# Fitting a nanobody to the protein component of ribonuclease P

An exposed hydrophobic patch bordered by charged residues poses a double problem: a binder must cover the nonpolar side chains while accommodating the polar groups around them. The ribonuclease P protein component from Candidatus Ornithobacterium hominis presented such a site, with helical phenylalanines beside a sheet bearing isoleucines and lysines. All structures and binding outcomes described here were computed, and none was tested experimentally.

Target sequence: MKHKFPKKEKLIHKKRFDFLFSEGKSLKSYPIQAIYLSLEMPCFADFQASNHSEVAFAVPKRHFKKAVDRNKIKRRMREAFRLNKRKLKGNFIIIFIYKSRSYSDYIMVEKSIIHLLEEINEKALS

Starting nanobody sequence: QVQLQESGGGVVGPGGSLRLACAFSGRAGGADMMAWFRQTPGEERDFVAAIIGDVDFISYGDFVEGRFTITRDNAKNTVNLQMNFLKPEDTADYYCAAKNFVGEDEGVVYWGQGTQVTVSS

Co-folded model of the target and the binder:
Amino acid sequence: MKHKFPKKEKLIHKKRFDFLFSEGKSLKSYPIQAIYLSLEMPCFADFQASNHSEVAFAVPKRHFKKAVDRNKIKRRMREAFRLNKRKLKGNFIIIFIYKSRSYSDYIMVEKSIIHLLEEINEKALS
Amino acid sequence: QVQLQESGGGVVGPGGSLRLACAFSGRAGGADMMAWFRQTPGEERDFVAAIIGDVDFISYGDFVEGRFTITRDNAKNTVNLQMNFLKPEDTADYYCAAKNFVGEDEGVVYWGQGTQVTVSS
Repeated sequence: MKHKFPKKEKLIHKKRFDFLFSEGKSLKSYPIQAIYLSLEMPCFADFQASNHSEVAFAVPKRHFKKAVDRNKIKRRMREAFRLNKRKLKGNFIIIFIYKSRSYSDYIMVEKSIIHLLEEINEKALS
Repeated sequence: QVQLQESGGGVVGPGGSLRLACAFSGRAGGADMMAWFRQTPGEERDFVAAIIGDVDFISYGDFVEGRFTITRDNAKNTVNLQMNFLKPEDTADYYCAAKNFVGEDEGVVYWGQGTQVTVSS
């Protein structure tokens, strides 16, 4: 009966992926692409479970067949985000996808991440 | 052009298992995001599971409660949904969906035709 309501956390999780699939936006800054969605959209107002952004990092297996290589690239992207996440104005779901078939050094990865965060800020304010 | 084809639906008793498969056709490499949704007549589509970046990010809908597992087979360009401990409430049409964020078809969602799962009480 009334005790069958989804937990607040579960409902927010479902809405995030429904909206990410339908409303998610994309930005590119070689070698990285970001797919993102603002958690501050009105549809999330009643179910905000987090006061920080939620991020994931993906490296296509078709570009890098060895798991050790993919994990190395993910670690670089994760570190770059961790060091620069304070630049992000607001709370978002962000999926960073590495699109290159070759390694990029950390400096290039970090520049790409910073640029993507700044563009996300600009697109969210407009 | 992306075309999705689901298979593996059928009729099963409560507590049973089914394995759904979704194959891409006409495109090498597959989509960046693949998902399963389900729908009963007259209701909105419910999110079941998604996989992004070749298994780097996996998520499940609330009702799954650990009973389903999504996997991706890159060699066959398929995404599978293993469904265990099925309940009558899981009766629905199950749809595979794909979204690509590369190559200017951003925002386009591709849908399969669906496969019926019936859990008879």

Residues are numbered sequentially along each chain, without an antibody numbering scheme. Each candidate was made from, and compared with, the best design so far, called the parent sequence.

## F57M and I58T

In the binder's CDR2, Phe57 lay against target Phe17, Ala56 and Ile95, while Ile58 made no lasting contact. In the F57M/I58T variant, predicted recognition of the target was better, and it became the parent sequence.

Met57 kept the same partners, and Thr58 grazed Phe17. Binder Ile52 reached Phe17 and Ser59 hydrogen-bonded to the target backbone, although binder Asp46 and Asp56 lost their salt bridges. Flexible methionine may have fitted this surface better, but neither edit was tested alone.

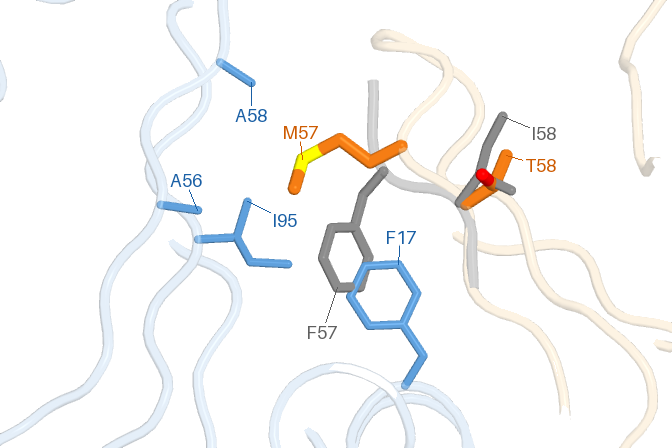
F57M and I58T near target Phe17, Ala56, Ala58 and Ile95, with the old binder overlaid on the new pose; old side chains are gray, new ones orange and target residues blue. In every panel, a dashed line is a polar contact in that particular model; some don't hold up in repeat predictions, and the text doesn't count them.

## D32N and F101W

Binder Asp32 in CDR1 only brushed target Gln33, while Phe101 in CDR3 rested on target Gly24, Lys25, Ser26 and Ile35. When introduced together, D32N and F101W had essentially no effect on predicted binding, and the parent sequence was retained.

Both replacements kept their predecessors' contacts, suggesting room for a larger ring at 101 but no evident benefit.

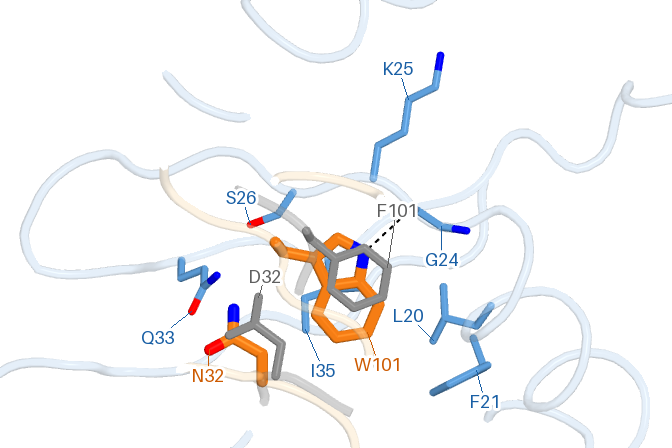
F101W and D32N with target Gly24, Lys25, Ser26, Gln33 and Ile35.

## A35T and M57K

Binder Ala35 touched target Phe21, and Met57 met target Phe17, Ala56 and Ile95. The A35T/M57K form was predicted to grip the target less tightly.

Thr35 still met Phe21, but Lys57 lost Ile95. A charged tip probably suited this nonpolar surface poorly, though threonine's extra bulk may also have mattered.

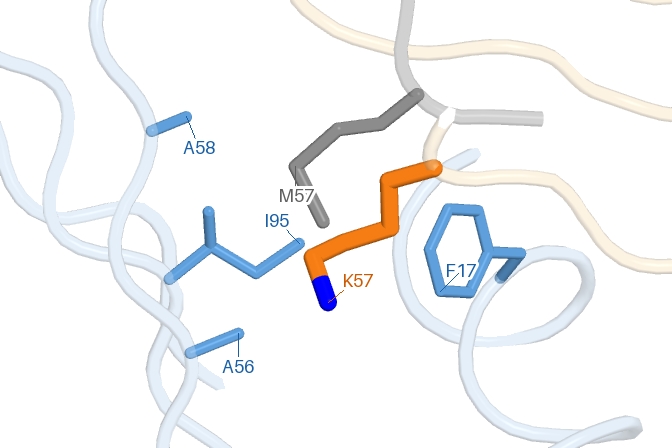
M57K beside target Phe17, Ala56, Ala58 and Ile95.

## A35G and I52E

Binder Ala35 adjoined target Phe21, while Ile52 in CDR2 contacted target Phe17 and Ile95. With A35G and I52E, the candidate ranked below the parent sequence in predicted binding.

Gly35 scarcely reached Phe21, and Glu52 left both former partners for target Ile97. Removing a methyl group and placing a carboxylate among hydrophobic residues could each have been costly.

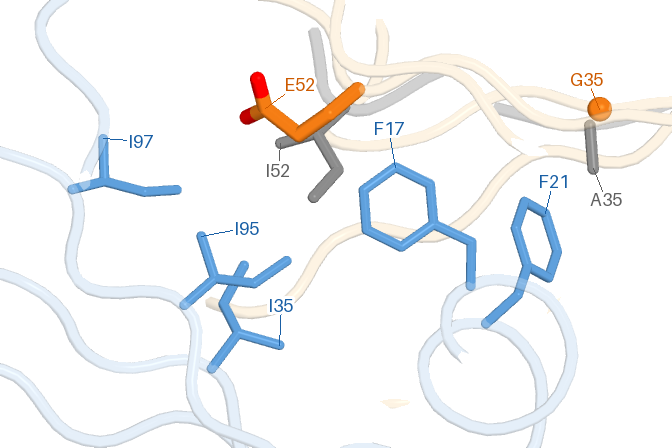
I52E and A35G with target Phe17, Phe21, Ile95 and Ile97.

## D32Q and T58P

Binder Asp32 and Thr58 made only glancing contacts, with target Gln33 and Phe17 respectively. Following D32Q and T58P, the target was expected to be bound better, and both edits were carried forward.

Gln32 hydrogen-bonded to Gln33, plausibly because it reached farther than aspartate or asparagine. Pro58 had no persistent contact but may have stiffened the end of CDR2. Their contributions could not be separated.

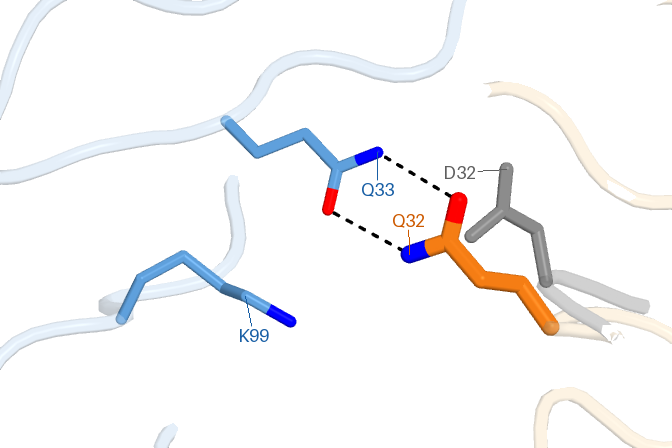
D32Q near target Gln33 and Lys99.

## S59R and A98N

Binder Ser59 sat against target Phe17, and Ala98 in CDR3 skimmed target Phe21. In the S59R/A98N variant, modelled recognition was far poorer.

Both contacts persisted and binder Asp56 paired with target Lys61, but Gln32 lost its hydrogen bond. The larger side chains may have crowded the interface, although the contacts did little to explain so large a decline.

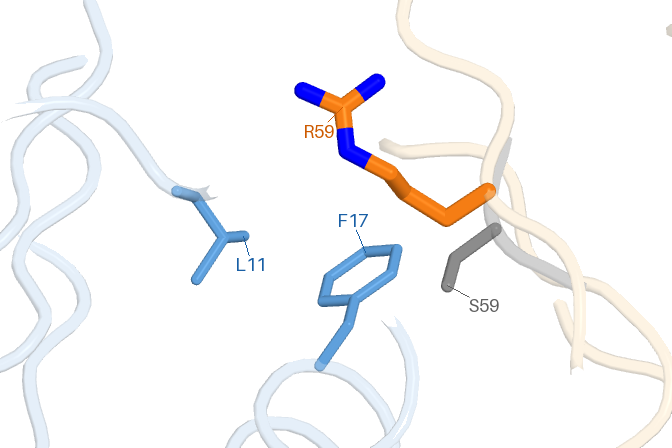
S59R beside target Leu11 and Phe17.

## D54S and F101I

Binder Asp54 in CDR2 formed a salt bridge with target Lys99, while Phe101 covered target Gly24 through Ser26 and Ile35. Together, D54S and F101I severely impaired predicted binding.

No reliable bound structure emerged, so new contacts could not be assigned. Loss of the charge, the aromatic ring or both may have been responsible.

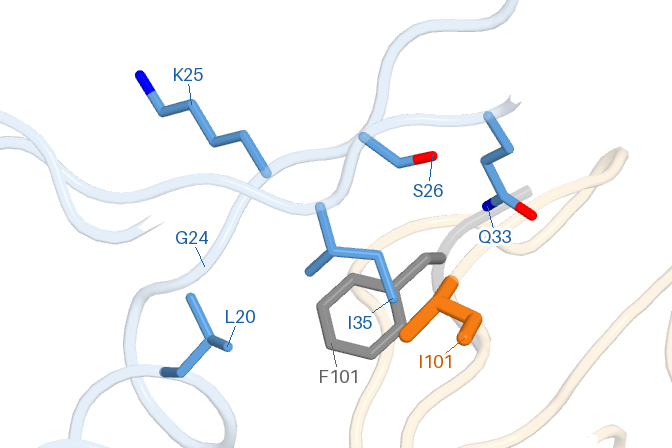
F101I with target Gly24, Lys25, Ser26 and Ile35.

## K99S and F101L

The binder's own Lys99, in CDR3, leaned on target Phe21 and hydrogen-bonded to the backbone of Phe21, Ser22 and Gly24. Nearby, binder Phe101 spanned target Gly24 through Ser26 and Ile35. The K99S/F101L form was computed to grip much less tightly.

Ser99 touched Phe21 without those hydrogen bonds, and Leu101 kept only Ile35. Serine was presumably too short to reach the carbonyls at the helix end, and leucine covered less surface than the ring.

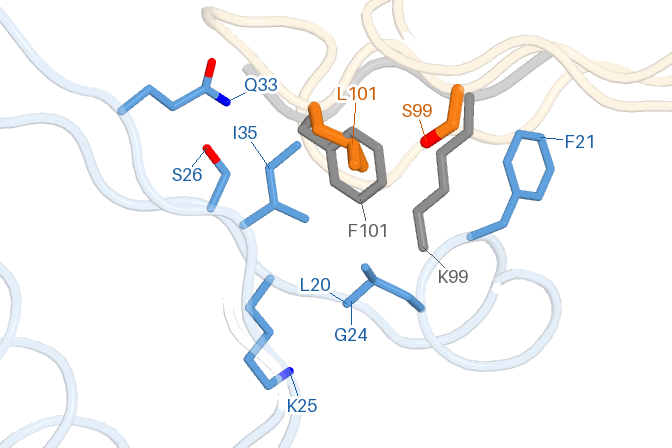
F101L and K99S with target Phe21, Gly24, Lys25, Ser26 and Ile35.

## S59T

Binder Ser59 bordered target Phe17. With S59T alone, the candidate fell below the parent sequence in predicted binding.

Thr59 retained that contact, leaving no obvious explanation. Taken with the arginine candidate, the result suggested little room for anything larger than serine.

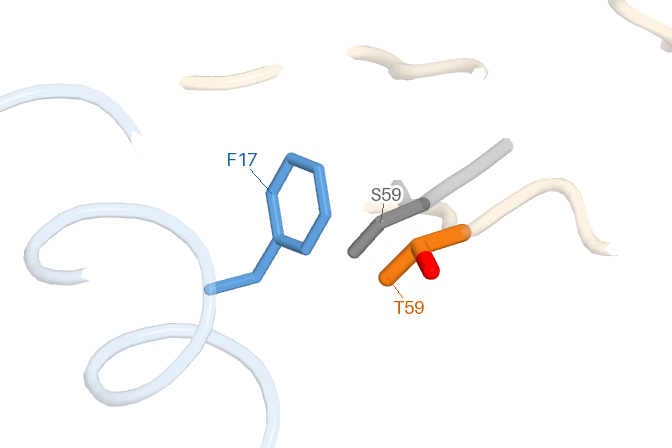
S59T beside target Phe17.

## A35W and M57V

Binder Ala35 met target Phe21, and Met57 lay against target Ile95. Following A35W and M57V, the target was expected to be bound worse.

Trp35 contacted Phe21 and hydrogen-bonded to the Phe17 backbone. Binder Trp111 also reached Phe21, but binder Met33 and Lys99 lost their packing against it, as though displaced by the new bulk. The shorter Val57 lost Ile95 and merely grazed target Arg16.

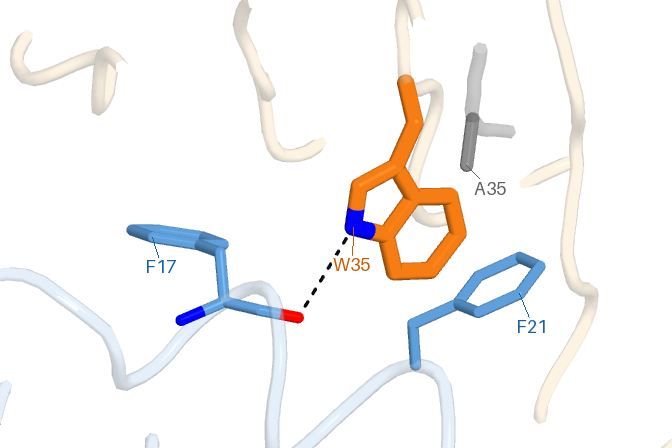
A35W with target Phe17 and Phe21.

## D54E

Binder Asp54 was paired with target Lys99. In the D54E variant, predicted recognition was better, and this candidate became the parent sequence.

Glu54 formed the same salt bridge. The gain belonged to this single edit, though the contacts did not reveal why; the extra methylene may have allowed a more relaxed pairing.

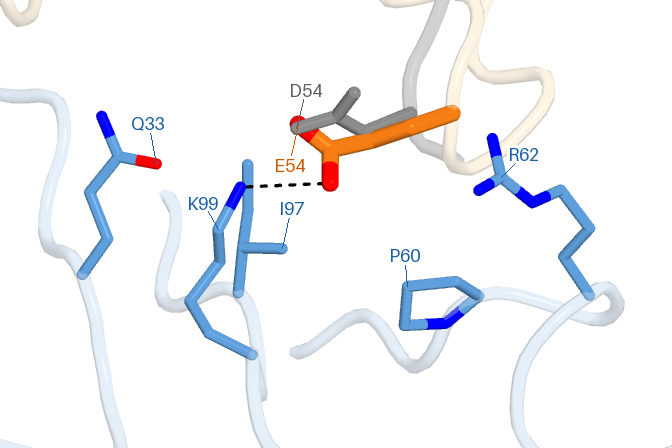
D54E near target Pro60, Arg62, Ile97 and Lys99.

## M33I and V55I

Binder Met33 in CDR1 bridged target Phe17 and Phe21, while Val55 in CDR2 nestled against target Ala58 and Pro60. Introducing M33I and V55I greatly impaired predicted binding.

Ile33 exchanged Phe17 for Leu20, and Ile55 retained only a faint contact with Ala58. The Glu54 salt bridge disappeared, as did the bond from binder Lys99 to target Gly24. Both edits preserved hydrophobicity, so shape was the likelier problem.

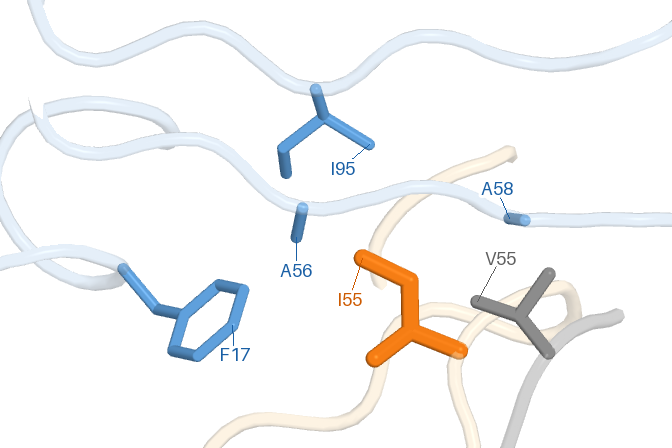
V55I with target Phe17, Ala56, Ala58 and Ile95, with the old binder overlaid on the new pose.

## A50S and F101L

Binder Ala50 in CDR2 touched target Phe17, and Phe101 lay across target Gly24 through Ser26 and Ile35. The A50S/F101L form was predicted to hold the target far more weakly.

Ser50 and Met33 both lost Phe17. Leu101 kept Ile35 and made a backbone hydrogen bond to target Gln33, but again left residues 24 to 26, while Gln32 lost its bond. A new salt bridge from Glu54 to target Arg62 apparently could not offset the lost packing.

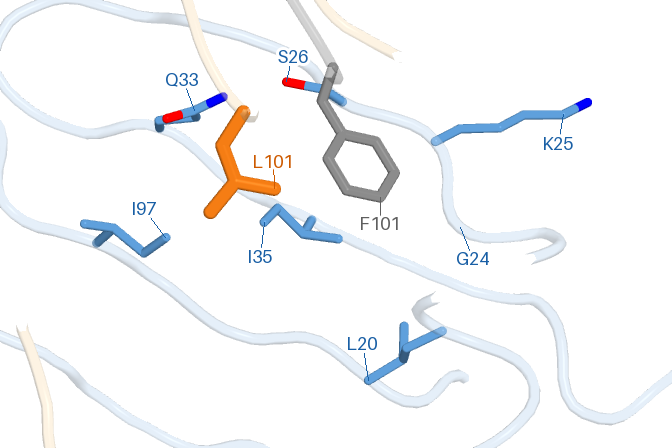
F101L with target Gly24, Lys25, Ser26, Gln33 and Ile35.

## A35R and F101W

Binder Ala35 faced target Phe21, while Phe101 contacted target Gly24 through Ser26 and Ile35. With A35R and F101W, the candidate ranked far below the parent sequence in predicted binding.

The complex could not be modelled reliably. Since Trp101 had been tolerated in an earlier background, suspicion fell on Arg35, a long, charged side chain in place of a methyl group.

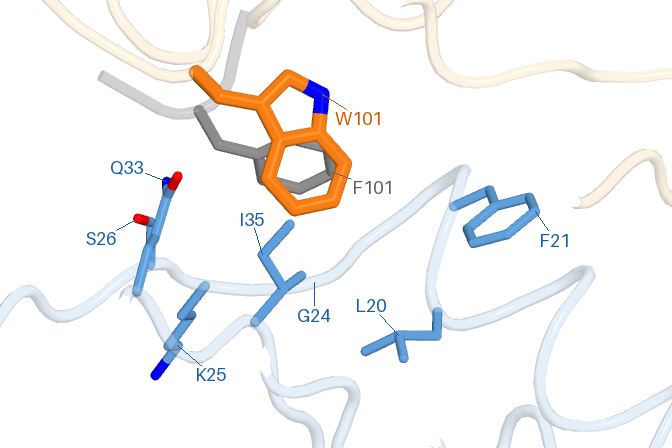
F101W with target Phe21, Gly24, Lys25, Ser26 and Ile35.

## V55N and F101Y

Binder Val55 rested against target Ala58 and Pro60, and Phe101 against target Gly24 through Ser26 and Ile35. Following V55N and F101Y, the target was expected to be bound much worse.

The binder shifted, and Asn55 found no stable partner. Tyr101 kept Ile35 and hydrogen-bonded to target Gln33 and the Leu20 backbone, but left residues 24 to 26. The Gln32 hydrogen bond, Glu54 salt bridge and Met57 contact with Ile95 were lost. Either new polar group might have driven the movement.

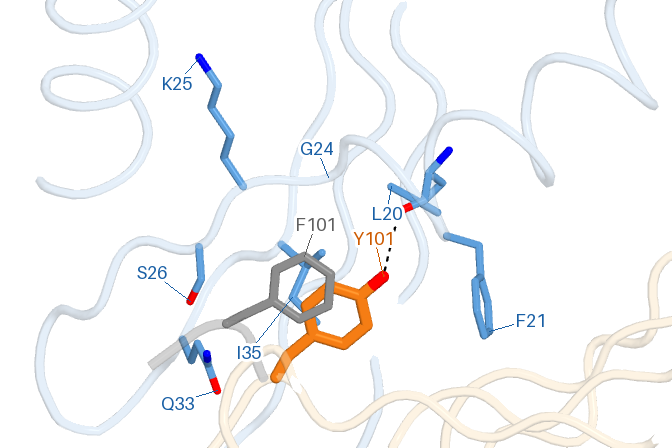
F101Y with target Leu20, Gly24, Lys25, Ser26, Gln33 and Ile35.

## What the predictions favored

The best design carried D32Q, D54E, F57M and I58P. Its predicted binding was far better than that of the starting nanobody, and its interface was modelled with confidence.

Final sequence: QVQLQESGGGVVGPGGSLRLACAFSGRAGGAQMMAWFRQTPGEERDFVAAIIGEVDMPSYGDFVEGRFTITRDNAKNTVNLQMNFLKPEDTADYYCAAKNFVGEDEGVVYWGQGTQVTVSS

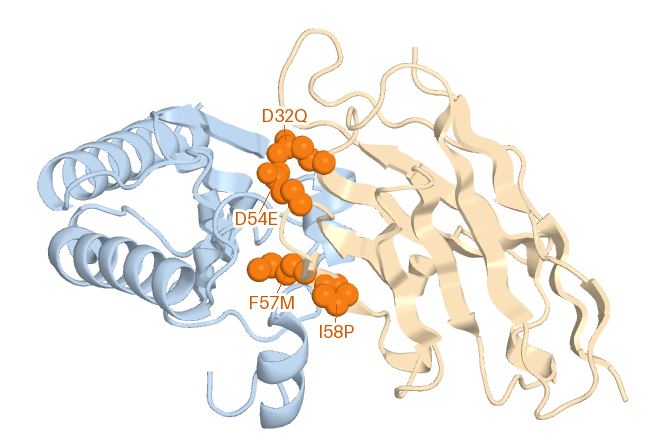
The final complex, with the target pale blue, the binder pale orange and side chains differing from the start as orange spheres.

The predictions favored a close, largely nonpolar fit around the target's phenylalanines. Binder Met33, Phe47, Ala50, Ile52, Met57 and Ser59 surrounded Phe17, while Met33, Ala35, Phe37, Ala97 and Val109 met Phe21. Alanine at 35, serine at 59 and a flexible hydrophobic chain at 57 fared best. Farther out, binder Val55 fitted target Ala58 and Pro60, and Phe101 covered target Gly24 through Ser26 and Ile35.

Polar groups were favored where they could reach a partner: binder Gln32 to target Gln33, binder Glu54 to target Lys99, and binder Lys99 to the backbone at the target's helix end.

Although most edits were tested in pairs, the predictions argued against charge at binder positions 35, 52 and 57, added bulk at 35 and 59, reshaping of 33 and 55, and aliphatic replacements at 101. Around this hydrophobic patch, even conservative substitutions needed to preserve the fit.